# Side-chain changes in a minibinder against a DUF4440 protein

A tryptophan on a helix, flanked by leucine and alanine side chains, marked the binding site on the target, a DUF4440 domain-containing protein from Rhodobacterales. All structures and binding effects described here came from computation, not experiment.

Target sequence: MKQVLASLLMLSLPQLSFAQGHTMTPDQQAALDLISGMTAAFQTGDIDTVMNSYENKAAVAFEPGAPTTTTEEQIALFTAWSASKPSFSYPNGHEVITVGDLSLHIAPWVMQAKTPDGELVEQSGLSVAVLRRQQDGSWRMVIDNPHGGRLLAE

Starting minibinder, 63 residues: MKERLKEMLLRMKKDPGSTPFRMMLFILAYFLSKEEVEEEIKNEKNKDFKEILEILYNRYYKK

The predicted pose of the binder on its target:
Amino acid sequence: MKQVLASLLMLSLPQLSFAQGHTMTPDQQAALDLISGMTAAFQTGDIDTVMNSYENKAAVAFEPGAPTTTTEEQIALFTAWSASKPSFSYPNGHEVITVGDLSLHIAPWVMQAKTPDGELVEQSGLSVAVLRRQQDGSWRMVIDNPHGGRLLAE
Amino acid sequence: MKERLKEMLLRMKKDPGSTPFRMMLFILAYFLSKEEVEEEIKNEKNKDFKEILEILYNRYYKK
């Protein structure tokens, strides 16, 4: 156990990257907090908080290529989906890029939920979301695409 | 809401293995009991949506 493995560790760490270690700016953290808060609200069926995470007429890509832009349809779909009590995790973390009043959030996600018969279902994808800074300084989504990896052919 | 999910699923039917299709299918499955799906399969006139309901049944209710 107490081996001279330092040289092996250097050879076996090709994936150690600097990206996970840098500190987010306050704007990056605020945008991430908006996403995290929306996810937590969705998991508990708090649809009011989910909808407050979006601008009016934001585009939500429940269907790729034909995003839903009406508040009524978004409420209906989020309400229907949340009834299954989905649980989301982000095993590879989040990336936030901020320029001025815009932020881009990118995160691979894993969702677990139960069928009506109680069987566990797992799905995954790539979240790509655009947020905009509001006049009060808060952030809201203007584009929410949970299928950002679709064109990677899988 | 059910009619909206039907429209979305019909548009995505060409790739029923895709994550978007599977997500919308799961949402639909949550609101239909096994017996409701069986009855809808019997009564459905749209061949494409009947196939979608059969995929739903096989994926979520057939053990």
């Amino acid at each position: 156990m107490k081996q001279v493995l330092a040289s092996l560790l250097m050879l076996s760490l090709p994936q150690l990257s600097f990206a996970q270690g840098h500190t987010m700016t306050p704007d990056q953290q605020a945008a991430l907090d908006l996403i995290s808060g929306m996810t937590a609200a969705f998991q508990t069926g708090d649809i009011d908080t989910v909808m407050n995470s979006y601008e009016n007429k934001a585009a939500v890509a429940f269907e790729p290529g034909a995003p839903t832009t009406t508040t009524e349809e978004q409420i209906a779909l989020f309400t229907a989906w949340s009834a299954s009590k989905p649980s989301f995790s982000y095993p590879n973390g989040h990336e936030v890029i901020t320029v001025g009043d815009l932020s881009l959030h990118i995160a691979p996600w894993v969702m677990q939920a139960k069928t009506p018969d109680g069987e566990l279902v797992e799905q995954s994808g790539l979240s790509v979301a655009v947020l905009r800074r509001q006049q009060d300084g808060s952030w809201r989504m203007v584009i929410d695409n949970p299928h950002g990896g679709r064109l990677l052919a899988e | 809401m059910k009619e909206r999910l039907k429209e979305m699923l019909l548009r995505m039917k060409k790739d029923p293995g895709s994550t978007p299709f599977r997500m919308m299918l799961f949402i639909l499955a949550y609101f239909l009991s096994k017996e409701e799906v069986e009855e809808e399969i019997k009564n459905e006139k749209n061949k494409d949506f009947k196939e979608i309901l059969e995929i739903l049944y096989n994926r979520y209710y057939k053990k």

The binder's second helix lay against that tryptophan, Trp81, while its first helix met target Glu63, Glu73 and Leu77. Each mutant was compared with the parent sequence, meaning the best design up to that point.

## 1. R4A/I27L/A29L

Binder Arg4 rested against target Glu73, Ile27 against Ala80 and Trp81, and Ala29 grazed Pro116. When the three changes were introduced, the predicted complex was weaker. No reliable pose emerged, so the loss could not be traced to a particular contact.

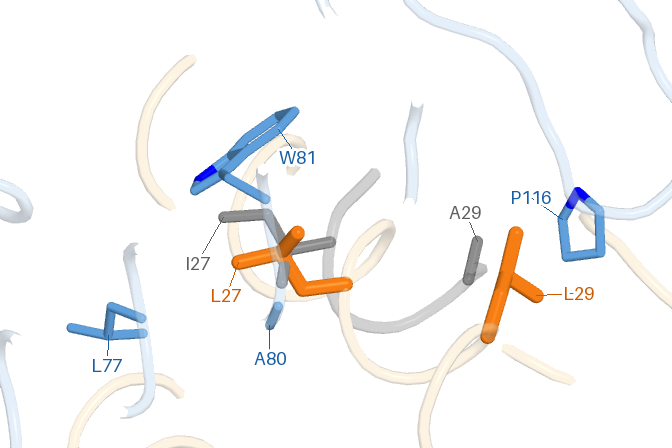
I27L and A29L near target Ala80, Trp81 and Pro116, with old side chains in gray, new ones in orange and target residues in blue. Throughout, dashed lines are the polar contacts of just the one model drawn; the text follows the consensus of the predictions, so the two can differ.

## 2. R11Y

Arg11, on the binder's first helix, formed a salt bridge with target Glu63. R11Y was predicted to destabilize the complex. The mutant could not be placed with confidence; a neutral tyrosine probably failed to replace the charge pairing with the glutamate.

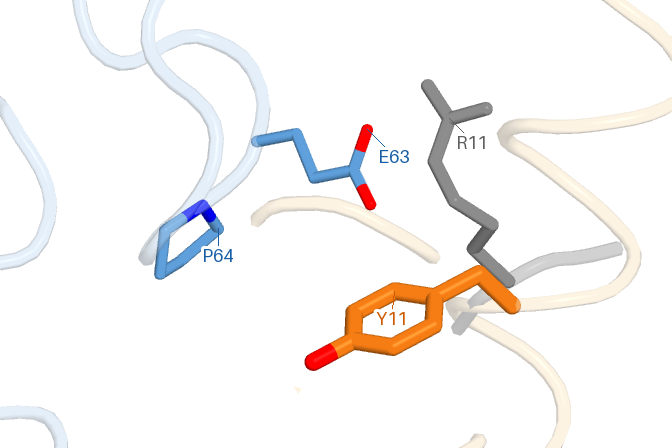
R11Y laid onto the parent's pose, beside target Glu63 and Pro64.

## 3. R22E/F26Y

On the binder's second helix, the Arg22 backbone hydrogen-bonded to target Gln123, and Phe26 contacted Ser84, Ala113, Lys114, Thr115 and Val121. The predicted outcome was a loss of affinity. The pose was uncertain, and either the charge reversal or the added hydroxyl could have been responsible.

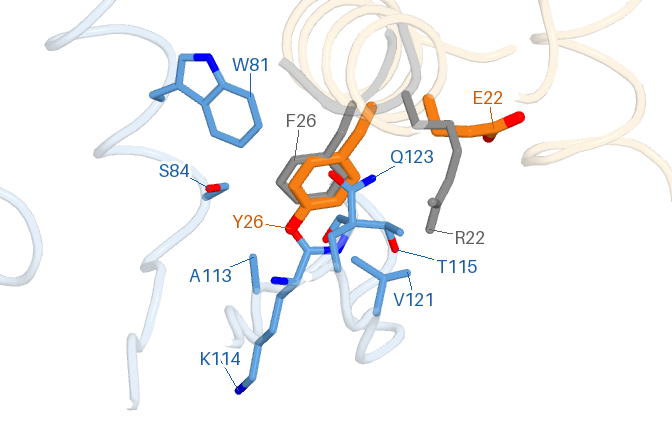
R22E and F26Y with target Ser84, Ala113, Val121 and Gln123.

## 4. T19P/Y30H

Binder Thr19 touched target Trp109 and hydrogen-bonded to the Ser124 backbone. Farther along the second helix, Tyr30 bonded to the backbone of target Ala83 and lay against Ala83, Ser84 and Pro116. With both changes, the modelled complex was tighter, and this mutant became the parent sequence.

Pro19 only brushed target His147, whereas His30 contacted Ser84, Thr115 and Pro116 and hydrogen-bonded to the Lys114 backbone. Binder Ala29 also settled against target Pro116, although Arg22 lost its bond to Gln123. Proline may have steadied the start of the helix, or histidine may have suited the strand edge; the two were not tested separately.

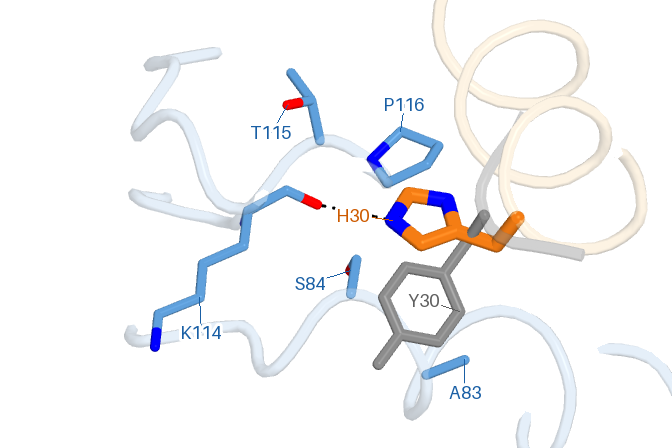
Y30H among target Ala83, Ser84, Lys114, Thr115 and Pro116.

## 5. R4Q/R22M

In the new parent, binder Arg4 formed a salt bridge with target Glu73, and Arg22 made marginal contact with Gln123. The pair of changes destabilized the computed complex. Gln4 still touched Glu73, and Met22 remained peripheral. Glutamine may have given up the charge pairing without offering nonpolar packing in return, although Met22 could also have contributed.

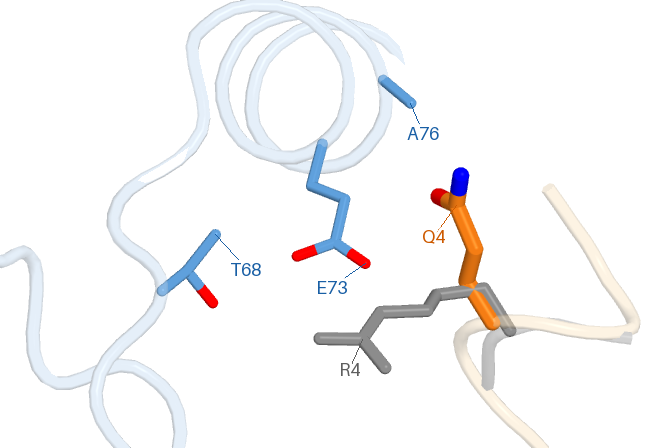
R4Q near target Thr68, Glu73 and Ala76.

## 6. R4Y

Binder Arg4, the partner of target Glu73, was next changed alone. The prediction for R4Y was a large loss of affinity. No dependable pose was obtained. The salt bridge was necessarily gone, and a rigid aromatic ring may have fitted poorly in its place.

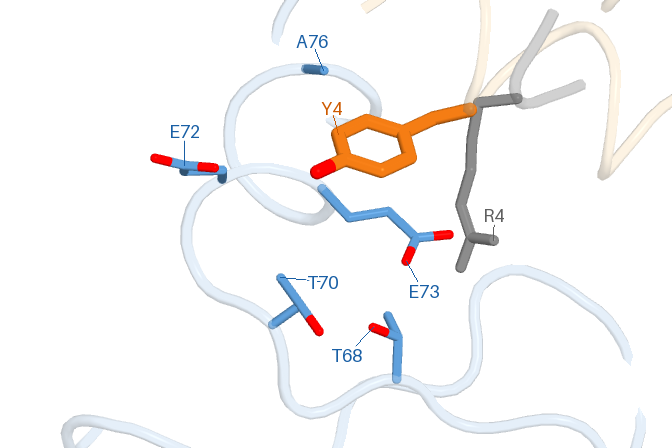
R4Y with target Thr68, Thr70, Glu72, Glu73 and Ala76.

## 7. M24F

Met24, on the binder's second helix, lay against target Phe62. When M24F was introduced, the predicted complex was weaker. Phe24 kept that contact, and binder Arg4 gained target Leu77, but Met1 lost Leu77 and Pro20 lost Arg150. The stiffer ring may have disturbed how the two helices sat.

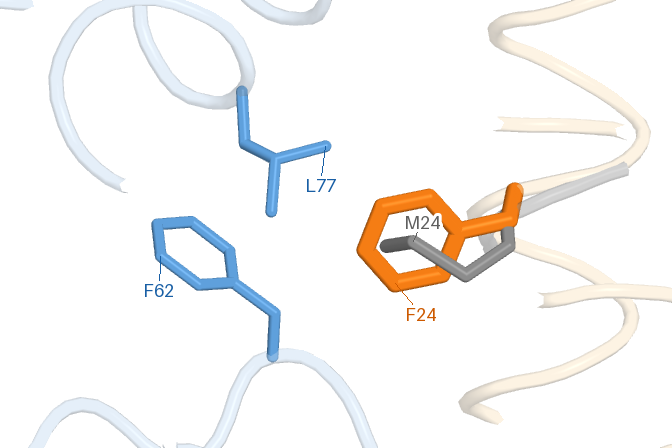
M24F beside target Phe62 and Leu77.

## 8. F26L

Binder Phe26 spanned target Ser84 and the strand residues Ala113, Lys114, Thr115 and Val121. F26L stabilized the modelled complex and was carried forward. Leu26 touched only Ser84 and Val121, while the binder's Arg22 backbone regained its hydrogen bond to target Gln123. A smaller nonpolar side chain perhaps let the helix settle more comfortably against the strands.

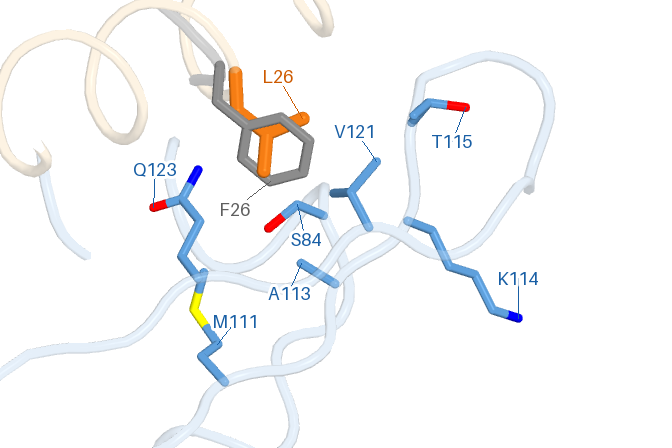
F26L among target Ser84, Ala113, Thr115, Val121 and Gln123.

## 9. M1K/M23S/K62R

Binder Met1 contacted target Ala76 and Leu77, and Met23 sat among Trp81, Trp109 and His147; the binder's Lys62 had no consistent partner. The predicted outcome was a large loss of affinity, with no credible pose. Removing methionine from the aromatic cluster was a plausible cause, as was placing a charge beside Leu77.

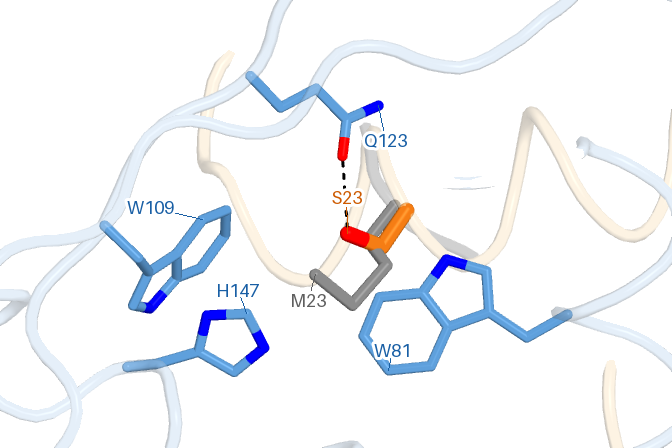
M23S with target Trp81, Trp109, Gln123 and His147.

## 10. F31Q

Phe31, at the end of the binder's second helix, rested on target Ala80. With F31Q, the computed complex was tighter, and the change joined the parent sequence. Gln31 scarcely reached Ala80, and binder Leu26 lost target Val121, so the contacts did not explain the gain. A polar side chain may simply have suited the rim of the interface.

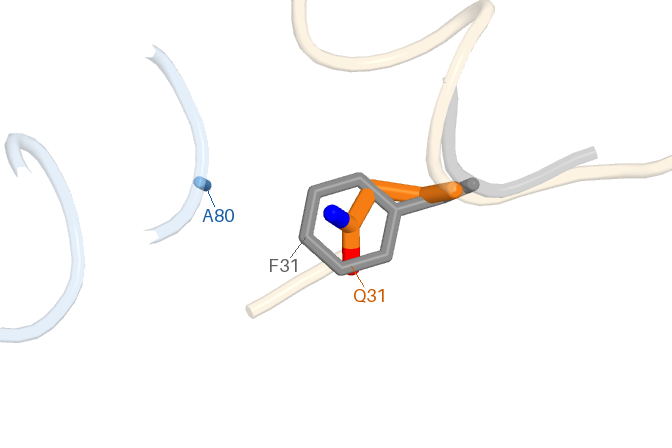
F31Q next to target Ala80.

## 11. R4L/R22Q/I27M

Binder Arg4 paired with target Glu73, Arg22 hydrogen-bonded to Glu122 and Gln123, and Ile27 lay on Ala80 and Trp81. Together the changes were predicted to stabilize the complex, and all three were kept.

Leu4 contacted target Glu73 and Leu77, and Met27 reached Leu77 while retaining Ala80 and Trp81. Gln22 only skimmed Gln123. Fuller burial of Leu77 from both helices may have outweighed the lost polar interactions, but no single change could be credited.

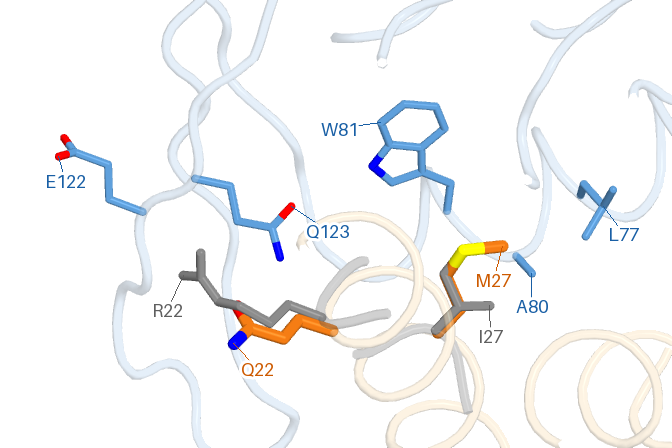
I27M and R22Q with target Leu77, Ala80, Trp81, Glu122 and Gln123.

## 12. M8I

Met8, on the binder's first helix, bridged target Phe62, Glu63 and Leu77. For M8I, a large loss of affinity was predicted. The binder had no well-defined pose. Isoleucine is shorter and branches near the backbone, so it probably could not span the patch as methionine did.

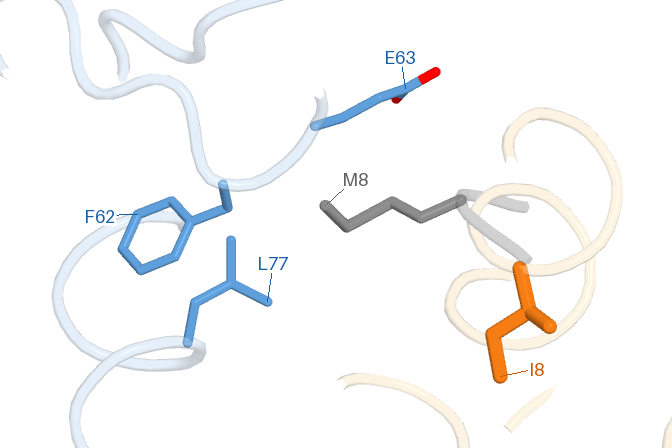
M8I laid onto the parent's pose, near target Phe62, Glu63 and Leu77.

## 13. L4Y/M8I

Binder Leu4 and Met8 shared target Leu77, with Leu4 also touching Glu73 and Met8 touching Phe62 and Glu63. When both were changed, the predicted complex was weaker. Tyr4 hardly met Glu73, Ile8 kept only Glu63, and binder Met27 also lost Leu77. Uncovering that leucine was a likely cost.

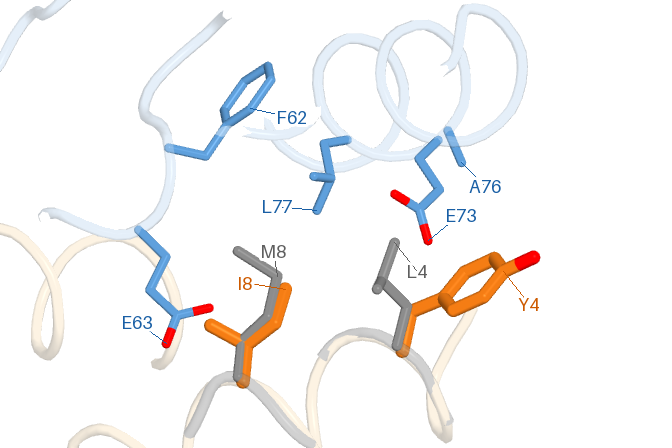
L4Y and M8I with target Phe62, Glu63, Glu73 and Leu77.

## 14. L4Y/M24F

Binder Leu4 lay against target Glu73 and Leu77, and Met24 against Phe62. The two aromatic replacements destabilized the modelled complex. Both kept those partners, and Phe24 added Glu63, but binder Met8 lost target Phe62. The ring at position 24 may have crowded it away, consistent with the loss predicted for M24F alone.

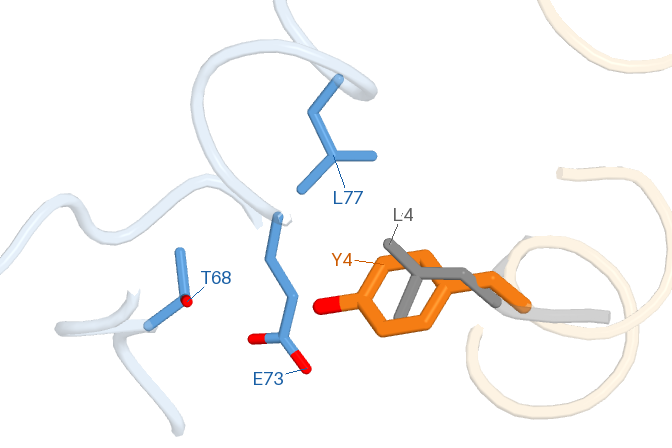
L4Y near target Thr68, Glu73 and Leu77.

## 15. E7K/M8I

Binder Glu7 had no lasting target contact, while its neighbor Met8 touched target Phe62, Glu63 and Leu77. The predicted outcome was a large drop in affinity. The pose shifted: Lys7 merely grazed target Glu73, Ile8 scarcely reached Leu77, and binder Met1 left Ala76 and Ala80. The result resembled that of M8I alone, suggesting that a positive charge near Glu73 could not compensate.

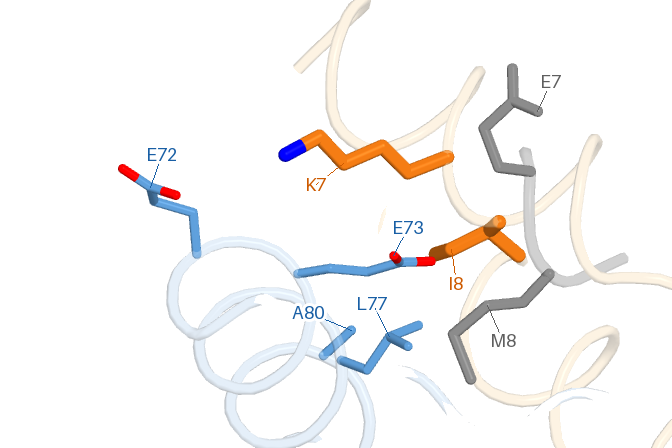
E7K and M8I, with the old binder laid onto the new pose, near target Glu72, Glu73, Leu77 and Ala80.

## 16. L4Y/M12L/M24F

Binder Leu4 contacted target Glu73 and Leu77, Met12 contacted Glu63, and Met24 contacted Phe62. With all three changed, the computed complex was weaker. Tyr4 gained a hydrogen bond to Glu73 and Phe24 reached Glu63, but Leu12 only brushed Pro64, and binder Met8 again lost Phe62. The new bond apparently did not offset the disturbed packing.

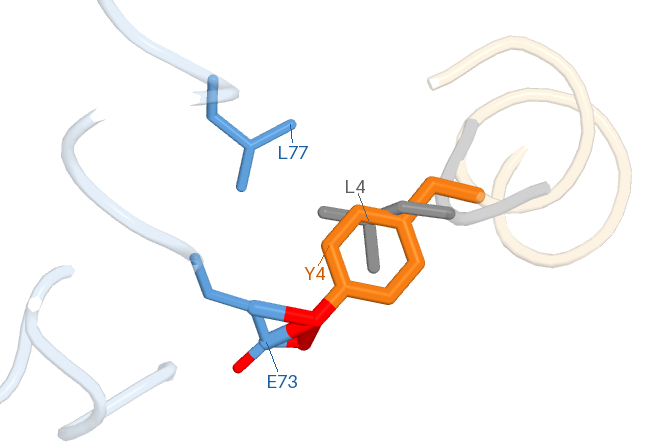
L4Y beside target Glu73 and Leu77.

## 17. L4Y/M8I/L32Y

Binder Leu4 and Met8 flanked target Leu77, whereas Leu32, in a binder loop, had no regular partner. This combination was predicted to destabilize the complex greatly. Tyr4 retained target Glu73 and Leu77, Ile8 kept only Glu63, and Tyr32 remained unengaged. Binder Met24 lost target Phe62, and Met1 lost Ala76 and Ala80. M8I probably contributed, but why adding Tyr32 deepened the loss was unclear.

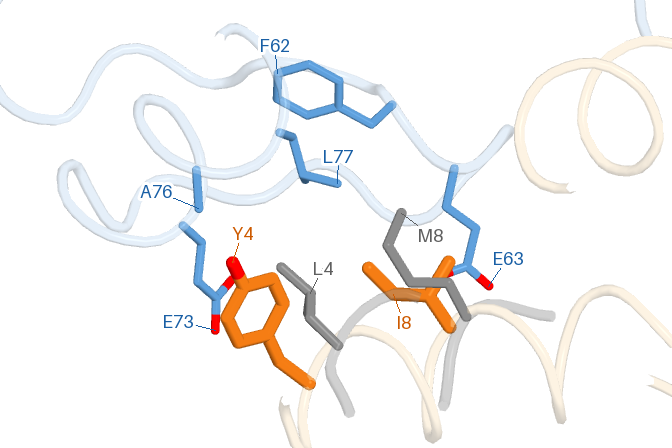
L4Y and M8I among target Phe62, Glu63, Glu73, Ala76 and Leu77.

## The final design and what the target favored

The best design was mutant 11, which carried R4L/T19P/R22Q/F26L/I27M/Y30H/F31Q. It was predicted to be far better than the starting binder, and its interface was modelled with confidence.

Final sequence: MKELLKEMLLRMKKDPGSPPFQMMLLMLAHQLSKEEVEEEIKNEKNKDFKEILEILYNRYYKK

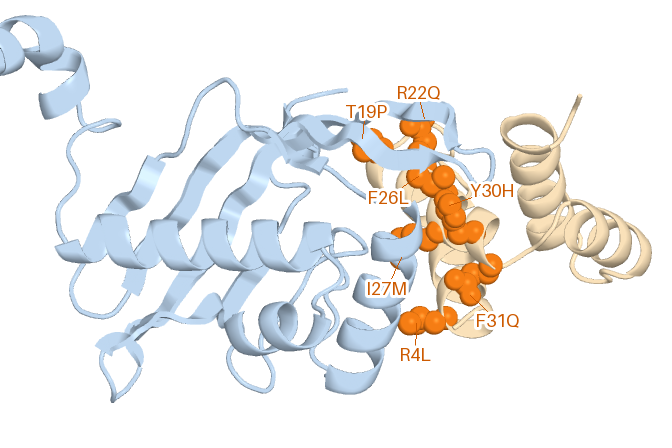
The final complex, with the target in pale blue, the binder in pale orange and the changed side chains as orange spheres.

The predictions favored flexible, nonaromatic hydrophobic side chains across the center of the site: binder Met1, Leu4, Met8 and Met27 around target Leu77, Met8 and Met24 on Phe62, and Met23 and Met27 against Trp81. Two polar anchors accompanied them, the salt bridge from binder Arg11 to target Glu63 and the hydrogen bond from His30 to the Lys114 backbone. Leucine was preferred to phenylalanine at binder position 26, and glutamine to phenylalanine at 31. Support for the choices at positions 1, 19, 22, 23, 27 and 30 came only from combined changes.

The predictions disfavored tyrosine at binder positions 4 and 11, phenylalanine at 24 and, especially, the shorter, branched isoleucine at 8. Overall, they favored side chains with enough reach and flexibility to cover target Phe62, Leu77 and Trp81 without added aromatic bulk.